The target is the NTTRR-F1 domain from the Bacillus subtilis group, and the binder is a 126-residue nanobody. The site is a face of β-strands, with hydrophobic residues among polar ones, bordered by loops.

Target sequence: MNNVIVNGGFETGNLTGWAFANTSVINTFAHSGSYSAQFISSQPYAFLGQIVPVVSGQSLIFTVSLGKTGNNPSPQVTIQILFVNSEGEQIEGGQKFIIATGKLPNVSFNTWNEIYRTIETPAEAVNAVVVISKTTFGSVLIDDVSLIESAGGIGPTGPTGATGPTGPTGATGSTGPTG

Starting nanobody: QVQLVESGGGSVQAGGSLRLSCAASGNTSFIDSMGWFRQAPGKEREGVAALTVGFSYTYYADSVKGRFTVSLDNAKNTVYLQMNSLKPEDTALYYCAARAGGDFTFTLRRSAFDYWGQGTQVTVSA

Modelled complex:
Amino acid sequence: MNNVIVNGGFETGNLTGWAFANTSVINTFAHSGSYSAQFISSQPYAFLGQIVPVVSGQSLIFTVSLGKTGNNPSPQVTIQILFVNSEGEQIEGGQKFIIATGKLPNVSFNTWNEIYRTIETPAEAVNAVVVISKTTFGSVLIDDVSLIESAGGIGPTGPTGATGPTGPTGATGSTGPTG
Amino acid sequence: QVQLVESGGGSVQAGGSLRLSCAASGNTSFIDSMGWFRQAPGKEREGVAALTVGFSYTYYADSVKGRFTVSLDNAKNTVYLQMNSLKPEDTALYYCAARAGGDFTFTLRRSAFDYWGQGTQVTVSA
């Protein structure tokens, strides 16, 4: 499986590969490895994003781990997956989803909110844009960002089939990486 | 609020060049996109070029591709439009526009932009 996100675990110790505002890499908390990214809590706006190549018609799995520090409620976090064509114009087929204010766990208790979404790459798409952002004050930690080609919907080992999006197909068609 | 002020318009002969500037002021920390639109007499306002703040992506109308270049100076909150190989068809009132939504779009649709300047006139004589 090929993860098209560069430096998604921040293990370089820096933001190489990312566009960003009001974001830094820290080593005091991580979901995996030694580093995570942090939206600066004293800033009312922050983002972290990449533009990565994709192949039209491919199924993709987006994952990210999110958390906060401190006792104040976390800000609302917006995640966008957009697609652009060869002219650089945004096309339909993207996703936007919101983690509401106060919904991120405190990572000092070794707990992260692990998010998983399946998305189909629309016709004409040549790149995806992955953006994670906030528009209010507050702590956000980000780790283990990935966008991976799915070869047929990798299912969970759960009680009734795939963990991700439920679908008509048996999600055990191909073996992908765990985690 | 965001205030946009264009400058650099003027008259030039066909084949010439002009560089437009647009300075943004006010609550600019939330601007995620900036771009240029134009309106010729009797025509609808149309997108010319835009970029997203913080990404490498730029987007151009087909009619200006290869001749116009949009760029950004983040330190000055200023977007530029370098216009080369100008044609009489480029004669228009040029508007700067900005989007400050906290989410991202990559488009030249005028409905996606929240803030507008007053415009600067570009006139290209044959």
């Amino acid at each position: 499986m090929n993860n098209v996100i560069v430096n998604g675990g921040f293990e370089t110790g820096n933001l190489t590969g990312w566009a960003f505002a009001n974001t830094s890499v820290i080593n005091t908390f991580a979901h995996s490895g030694s580093y995570s990214a942090q939206f600066i809590s004293s800033q009312p706006y922050a983002f972290l994003g990449q533009i990565v190549p994709v192949v039209s018609g491919q199924s993709l799995i987006f994952t990210v781990s999110l958390g906060k520090t401190g006792n104040n409620p976390s800000p609302q976090v917006t995640i966008q997956i957009l697609f652009v064509n060869s002219e650089g114009e945004q096309i339909e087929g993207g996703q936007k989803f919101i983690i509401a204010t106060g919904k991120l766990p405190n990572v000092s208790f070794n707990t992260w909110n692990e998010i998983y979404r399946t998305i189909e790459t629309p016709a004409e798409a040549v790149n995806a844009v992955v953006v994670i952002s906030k528009t209010t004050f507050g702590s956000v930690l980000i780790d283990d960002v990935s966008l991976i080609e799915s070869a047929g919907g990798i299912g969970p080992t759960g009680p009734t089939g795939a963990t991700g999006p439920t679908g008509p197909t048996g999600a055990t068609g191909s073996t992908g990486p765990t985690g | 609020q965001v205030q946009l002020v264009e400058s650099g318009g003027g008259s030039v002969q066909a084949g010439g060049s002009l560089r437009l500037s647009c300075a943004a002021s006010g609550n600019t920390s939330f601007i995620d996109s900036m771009g240029w639109f134009r309106q010729a007499p009797g025509k609808e306002r149309e997108g010319v070029a835009a970029l997203t703040v913080g990404f490498s992506y730029t987007y151009y109308a087909d009619s200006v591709k290869g001749r116009f270049t949009v760029s950004l100076d983040n330190a000055k909150n200023t977007v530029y439009l370098q216009m080369n190989s100008l044609k009489p068809e480029d004669t228009a009132l040029y508007y700067c526009a900005a989007r400050a939504g906290g989410d991202f779009t990559f488009t030249l649709r005028r409905s996606a932009f929240d803030y507008w300047g007053q415009g600067t006139q570009v006139t290209v004589s044959a």

Residues are numbered sequentially along each chain, not by an antibody scheme. Every structure and outcome here is a computed prediction, with no experimental check.

At the outset, the binder's F55 in CDR2 lies against the target's A19, F47, G49, Q50, I51, V129 and V131. From CDR3, F104 meets target F47 and V131, F106 meets V129, and D103 forms a salt bridge with K96. F30 in CDR1 rests on target Y45 and T135. Each candidate is made from, and compared with, the best design so far, called the incumbent.

## Candidate 1: all three CDRs

Checked in silico, S29P, F55T, Y57K and F104L together look like a large downgrade in binding. No reliable complex emerges, so only the old contacts can guide us. S29 has no steady partner, but F55 and F104 share the target's F47 and V131, and Y57 lies against its I51 and G88. Removing three aromatic rings plausibly strips away much of the hydrophobic interface, though no single substitution can be blamed.

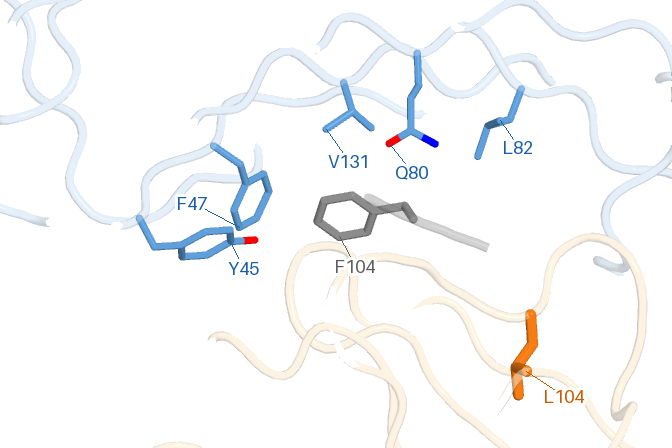
F104L near target F47, Q80 and V131, with the old side chain gray, the new one orange and target residues blue. Only one of the repeated predictions is pictured each time, with dashes for its possible hydrogen bonds; the discussion ignores those that don't recur across predictions.

## Candidate 2: CDR2 and CDR3

Given Y57T, Y59F, G102I and F104P, the variant is expected to bind far less well than the incumbent. Again it cannot be placed with confidence. Y57 and F104 lose their rings, Y59 loses its hydroxyl near target E87 and E89, and G102 gains a branched side chain. Proline also restricts the backbone at 104, which had hydrogen-bonded to target Q80. Any of these could contribute.

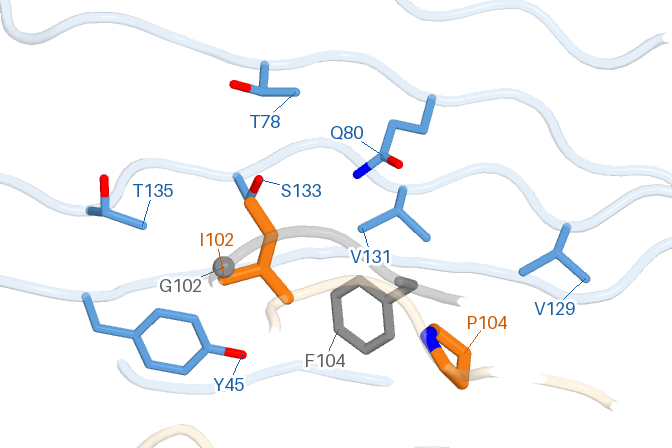
G102I and F104P near target Y45, Q80, V131 and S133.

## Candidate 3: position 33

S33T is predicted to improve on the incumbent's binding. Neither serine nor threonine at this CDR1 position holds a steady target contact. The binder settles differently, and its F106 even loses a main-chain hydrogen bond to the backbone of target Q90, so the contacts do not explain the gain. S33T is carried forward.

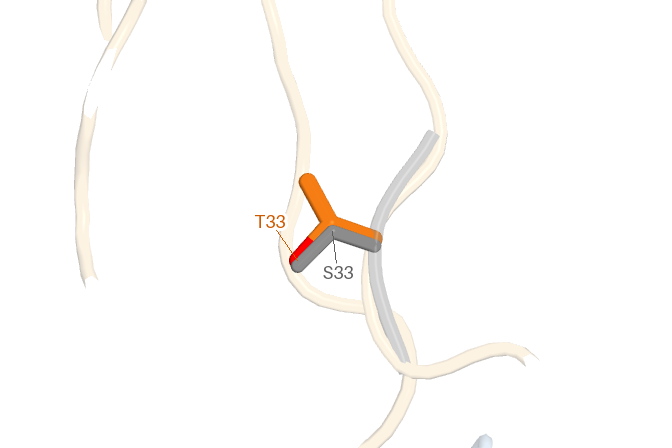
S33T, with no target residue near enough to draw.

## Candidate 4: CDR1 and CDR3

If N27H, D32T, G102F and D103H are engineered in, the target is predicted to find the binder a looser partner. Positions 27 and 32 make no lasting contact before or after. F102 presses on target T135, which glycine only grazed, and H103 trades the salt bridge with target K96 for a hydrogen bond and side-chain contact. The binder's F106 regains its bond to Q90, while F30 leaves target P44. The lost charge pair and the bulk at 102 are both suspects.

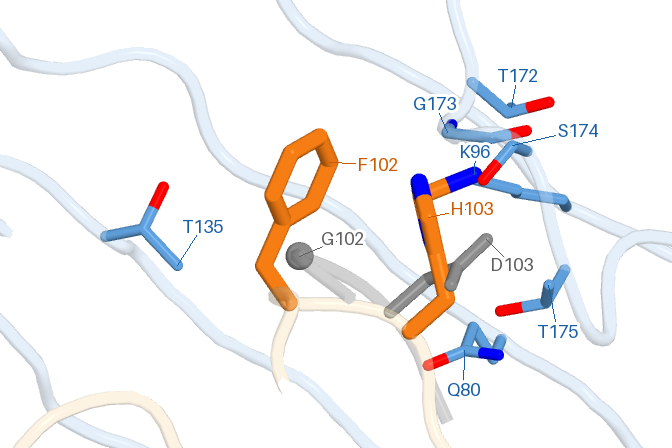
D103H and G102F near target Q80, K96 and T135.

## Candidate 5: position 103

With D103E, predicted binding holds about level. The longer acid keeps the salt bridge to target K96 and also lies against that lysine, while the binder's Y57 slips off target G88. Either acid seems to serve, and the incumbent keeps D103.

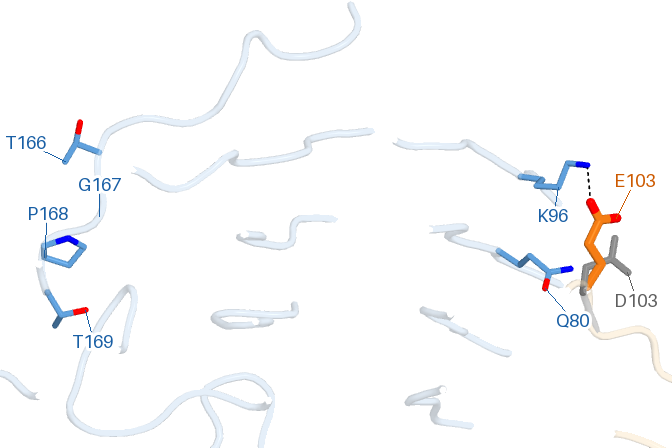
D103E beside target Q80 and K96.

## Candidate 6: all three CDRs

In silico, T28A, F55Y, G102W and F106Y amount to a large loss of binding, with no trustworthy placement on the target. T28 had no steady contact. F55 and F106 both met target V129, and a hydroxyl can be costly in such greasy surroundings unless it finds a partner. Tryptophan at 102 may also crowd target T135. These possibilities cannot be separated here.

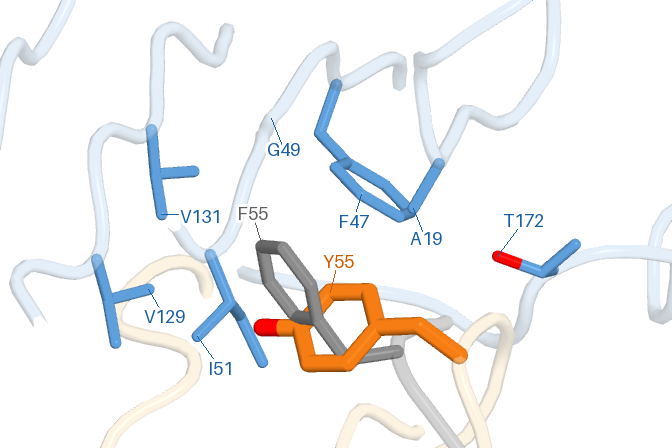
F55Y among target A19, F47, I51, V129 and V131.

## Candidate 7: position 30

Given F30G, the variant is expected to fall short of the incumbent in binding. The CDR1 ring lay against target P44 and Y45, whereas glycine only brushes Y45. The binder's G102 gains a backbone hydrogen bond to target S133, and D103 gains contact with K96, but these apparently do not make up for the ring. Proline and tyrosine both offer surfaces that suit an aromatic neighbor.

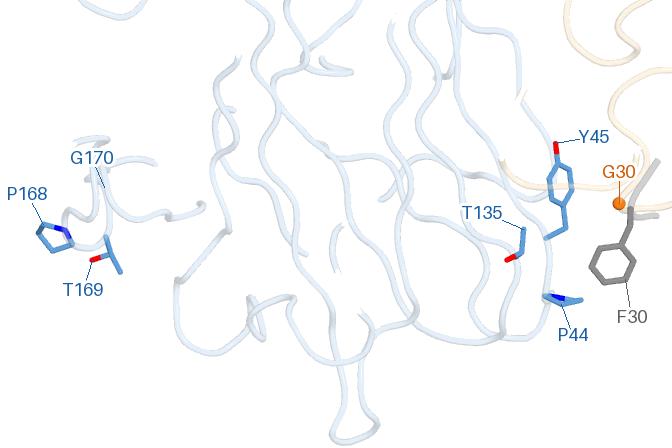
F30G beside target P44, Y45 and T135.

## Candidate 8: position 26

For G26L, the prediction is essentially no change in binding. Neither residue engages the target steadily from this CDR1 position, so the added hydrophobic surface seems to go unused. The binder's F30 loses target P44 without evident cost, and the incumbent stays.

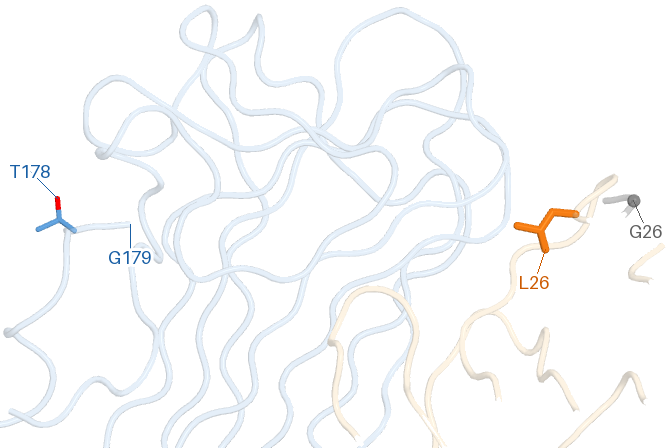
G26L with target T178 and G179.

## Candidate 9: position 102

G102H should, by prediction, give the target a looser partner. Histidine makes fuller contact with target T135 than glycine did, but the binder moves and its T105 loses a hydrogen bond to target Q90. This substitution stands alone, so it is the clearest sign that bulk at 102 may unsettle CDR3.

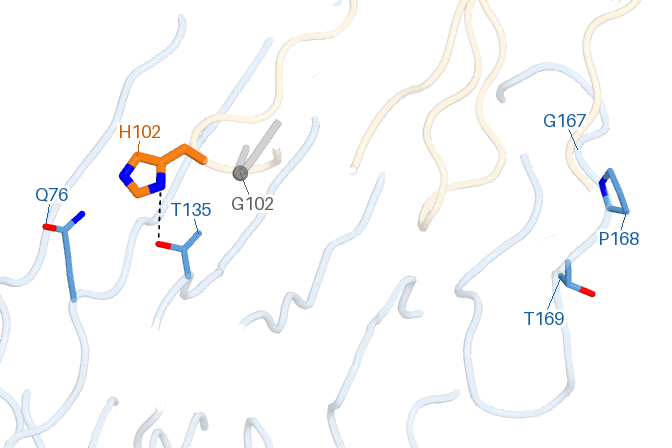
G102H near target Q76 and T135.

## Candidate 10: position 105

With T105R, predicted binding improves. Threonine hydrogen-bonded to target Q90, whereas arginine only skims it. As the binder readjusts, its D103 gains a hydrogen bond to target Q80. The benefit may therefore be indirect, since the arginine's own contacts do not account for it. T105R joins S33T in the incumbent.

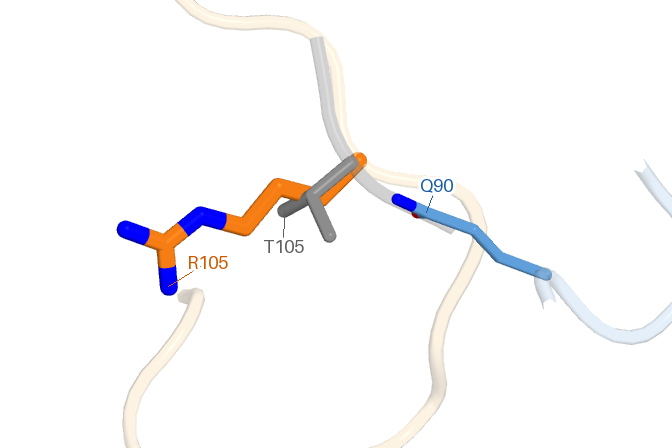
T105R beside target Q90.

## Candidate 11: position 29

Checked computationally, S29E looks like a wash for binding. Serine in this CDR1 position grazes target Y45, and glutamate grazes both Y45 and Q43. The new charge finds no salt bridge, and the substitution is not kept.

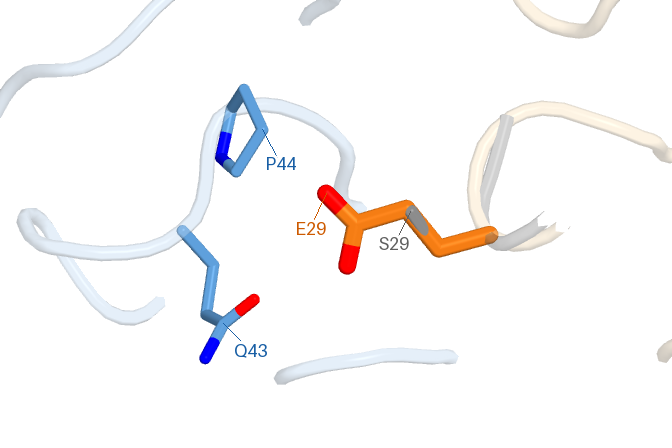
S29E near target Q43 and P44.

## Candidate 12: all three CDRs

Given D32N, V53I, G102A and D103E, the variant is expected to surpass the incumbent in binding. N32 brushes target Y45 as aspartate did, and I53 just reaches target F47. Where G102 touched several residues lightly, A102 sits against target T78 and hydrogen-bonds through its backbone to S133. E103 keeps the K96 salt bridge and adds side-chain contact there, but drops the hydrogen bond to Q80.

A methyl group at 102 may fill space that larger groups overfill. That remains an inference: only D103E has been tried alone, with little effect on an earlier incumbent. All four substitutions are carried forward.

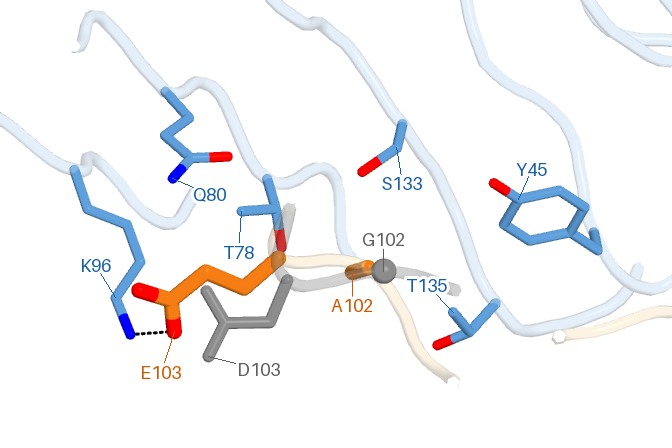
G102A and D103E near target T78, Q80, K96 and S133.

## Candidate 13: position 100

A100V leaves computed binding about where it was. Neither side chain at this CDR3 position keeps contact with the target, so the extra bulk appears tolerated but unproductive. The incumbent retains A100.

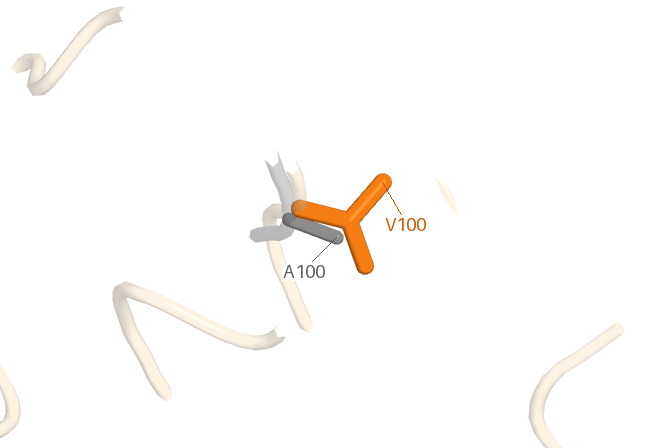
A100V, with no target residue within drawing range.

## Candidate 14: position 29

If S29E is put into the present incumbent, the target is predicted to find an essentially unchanged partner. Both residues only graze target Y45, and new contact between the binder's E103 and target Q80 brings no clear benefit. Position 29 looks peripheral in both backgrounds, and serine stays.

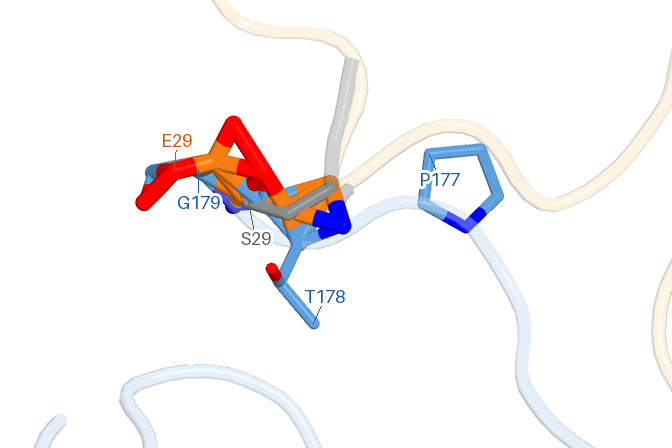
S29E with target P177, T178 and G179.

## Candidate 15: position 101

With G101T, predicted binding worsens. Glycine lightly touches target Y45 and T135, while threonine holds neither. Next door, A102 loses both target T78 and its hydrogen bond to S133. The binder's F106 also leaves target I51, although E103 gains Q80. Glycine may permit a backbone shape that a branched residue resists.

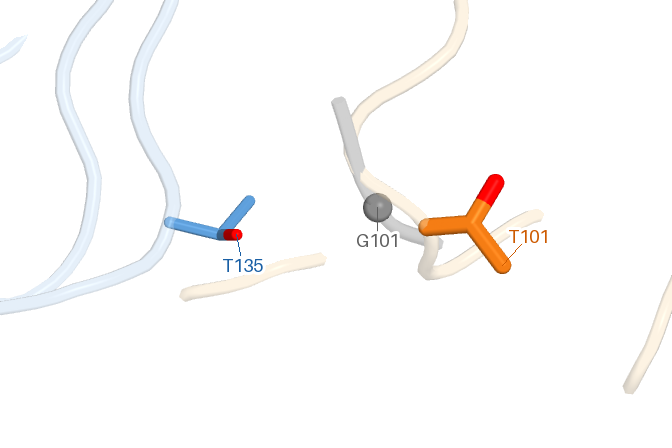
G101T near target T135.

## Candidate 16: position 101

Modelled G101Y looks like a downgrade in binding. Tyrosine finds no steady partner, and the binder's A102 again loses target T78 and S133, moving onto Y45 and T135 while F30 loses T135. Two quite different side chains disrupt the same neighboring contacts, which suggests that CDR3 depends on glycine's flexibility or small size here.

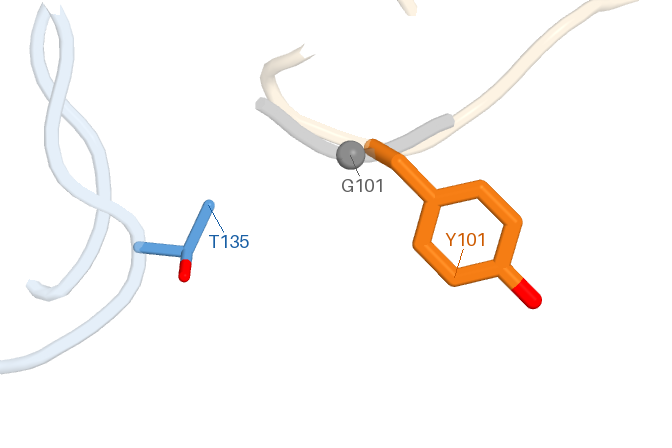
G101Y near target T135.

## The resulting design

The best design overall is candidate 12, carrying D32N, S33T, V53I, G102A, D103E and T105R. It is predicted to bind far better than the starting nanobody, with a confidently modelled interface.

Final sequence: QVQLVESGGGSVQAGGSLRLSCAASGNTSFINTMGWFRQAPGKEREGVAALTIGFSYTYYADSVKGRFTVSLDNAKNTVYLQMNSLKPEDTALYYCAARAGAEFRFTLRRSAFDYWGQGTQVTVSA

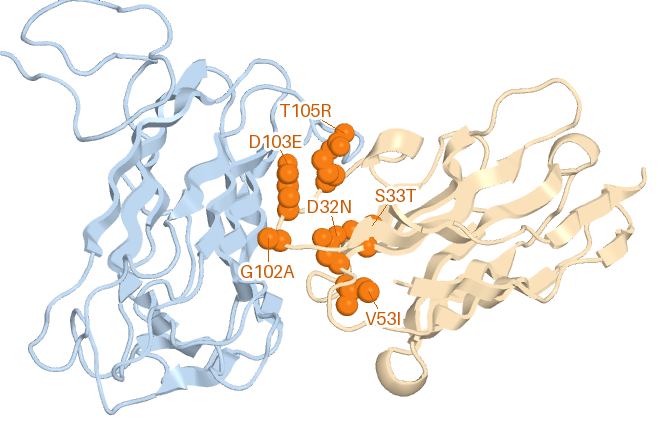
The final complex, with the target pale blue, the binder pale orange and side chains that differ from the start as orange spheres.

## What this target wants

The predictions favor aromatic side chains over the hydrophobic strands. The binder's F55 covers the patch around target F47, I51, V129 and V131, F104 adds to F47 and V131, and F106 reaches I51, L82, V84 and V129. Y57 lies on target I51 and hydrogen-bonds to the backbone of G88. These four were only replaced in groups, so their individual worth is inferred, whereas F30, against target P44, Y45 and T135, is supported by a single substitution.

In CDR3, the favored pattern is glycine at 101, a small residue such as alanine at 102, and an acid at 103 facing target K96. Backbone hydrogen bonds from 102, 104 and 106 reach target S133, Q80 and Q90, respectively. Threonine at 33 and arginine at 105 are also favored, for reasons their own contacts leave unclear.

The predictions argue against removing the ring at 30, adding a side chain at 101 or putting bulk at 102. Less certainly, they discourage replacing the central aromatics or giving up the salt bridge. The substitutions tried alone at 26, 29 and 100 offer little either way.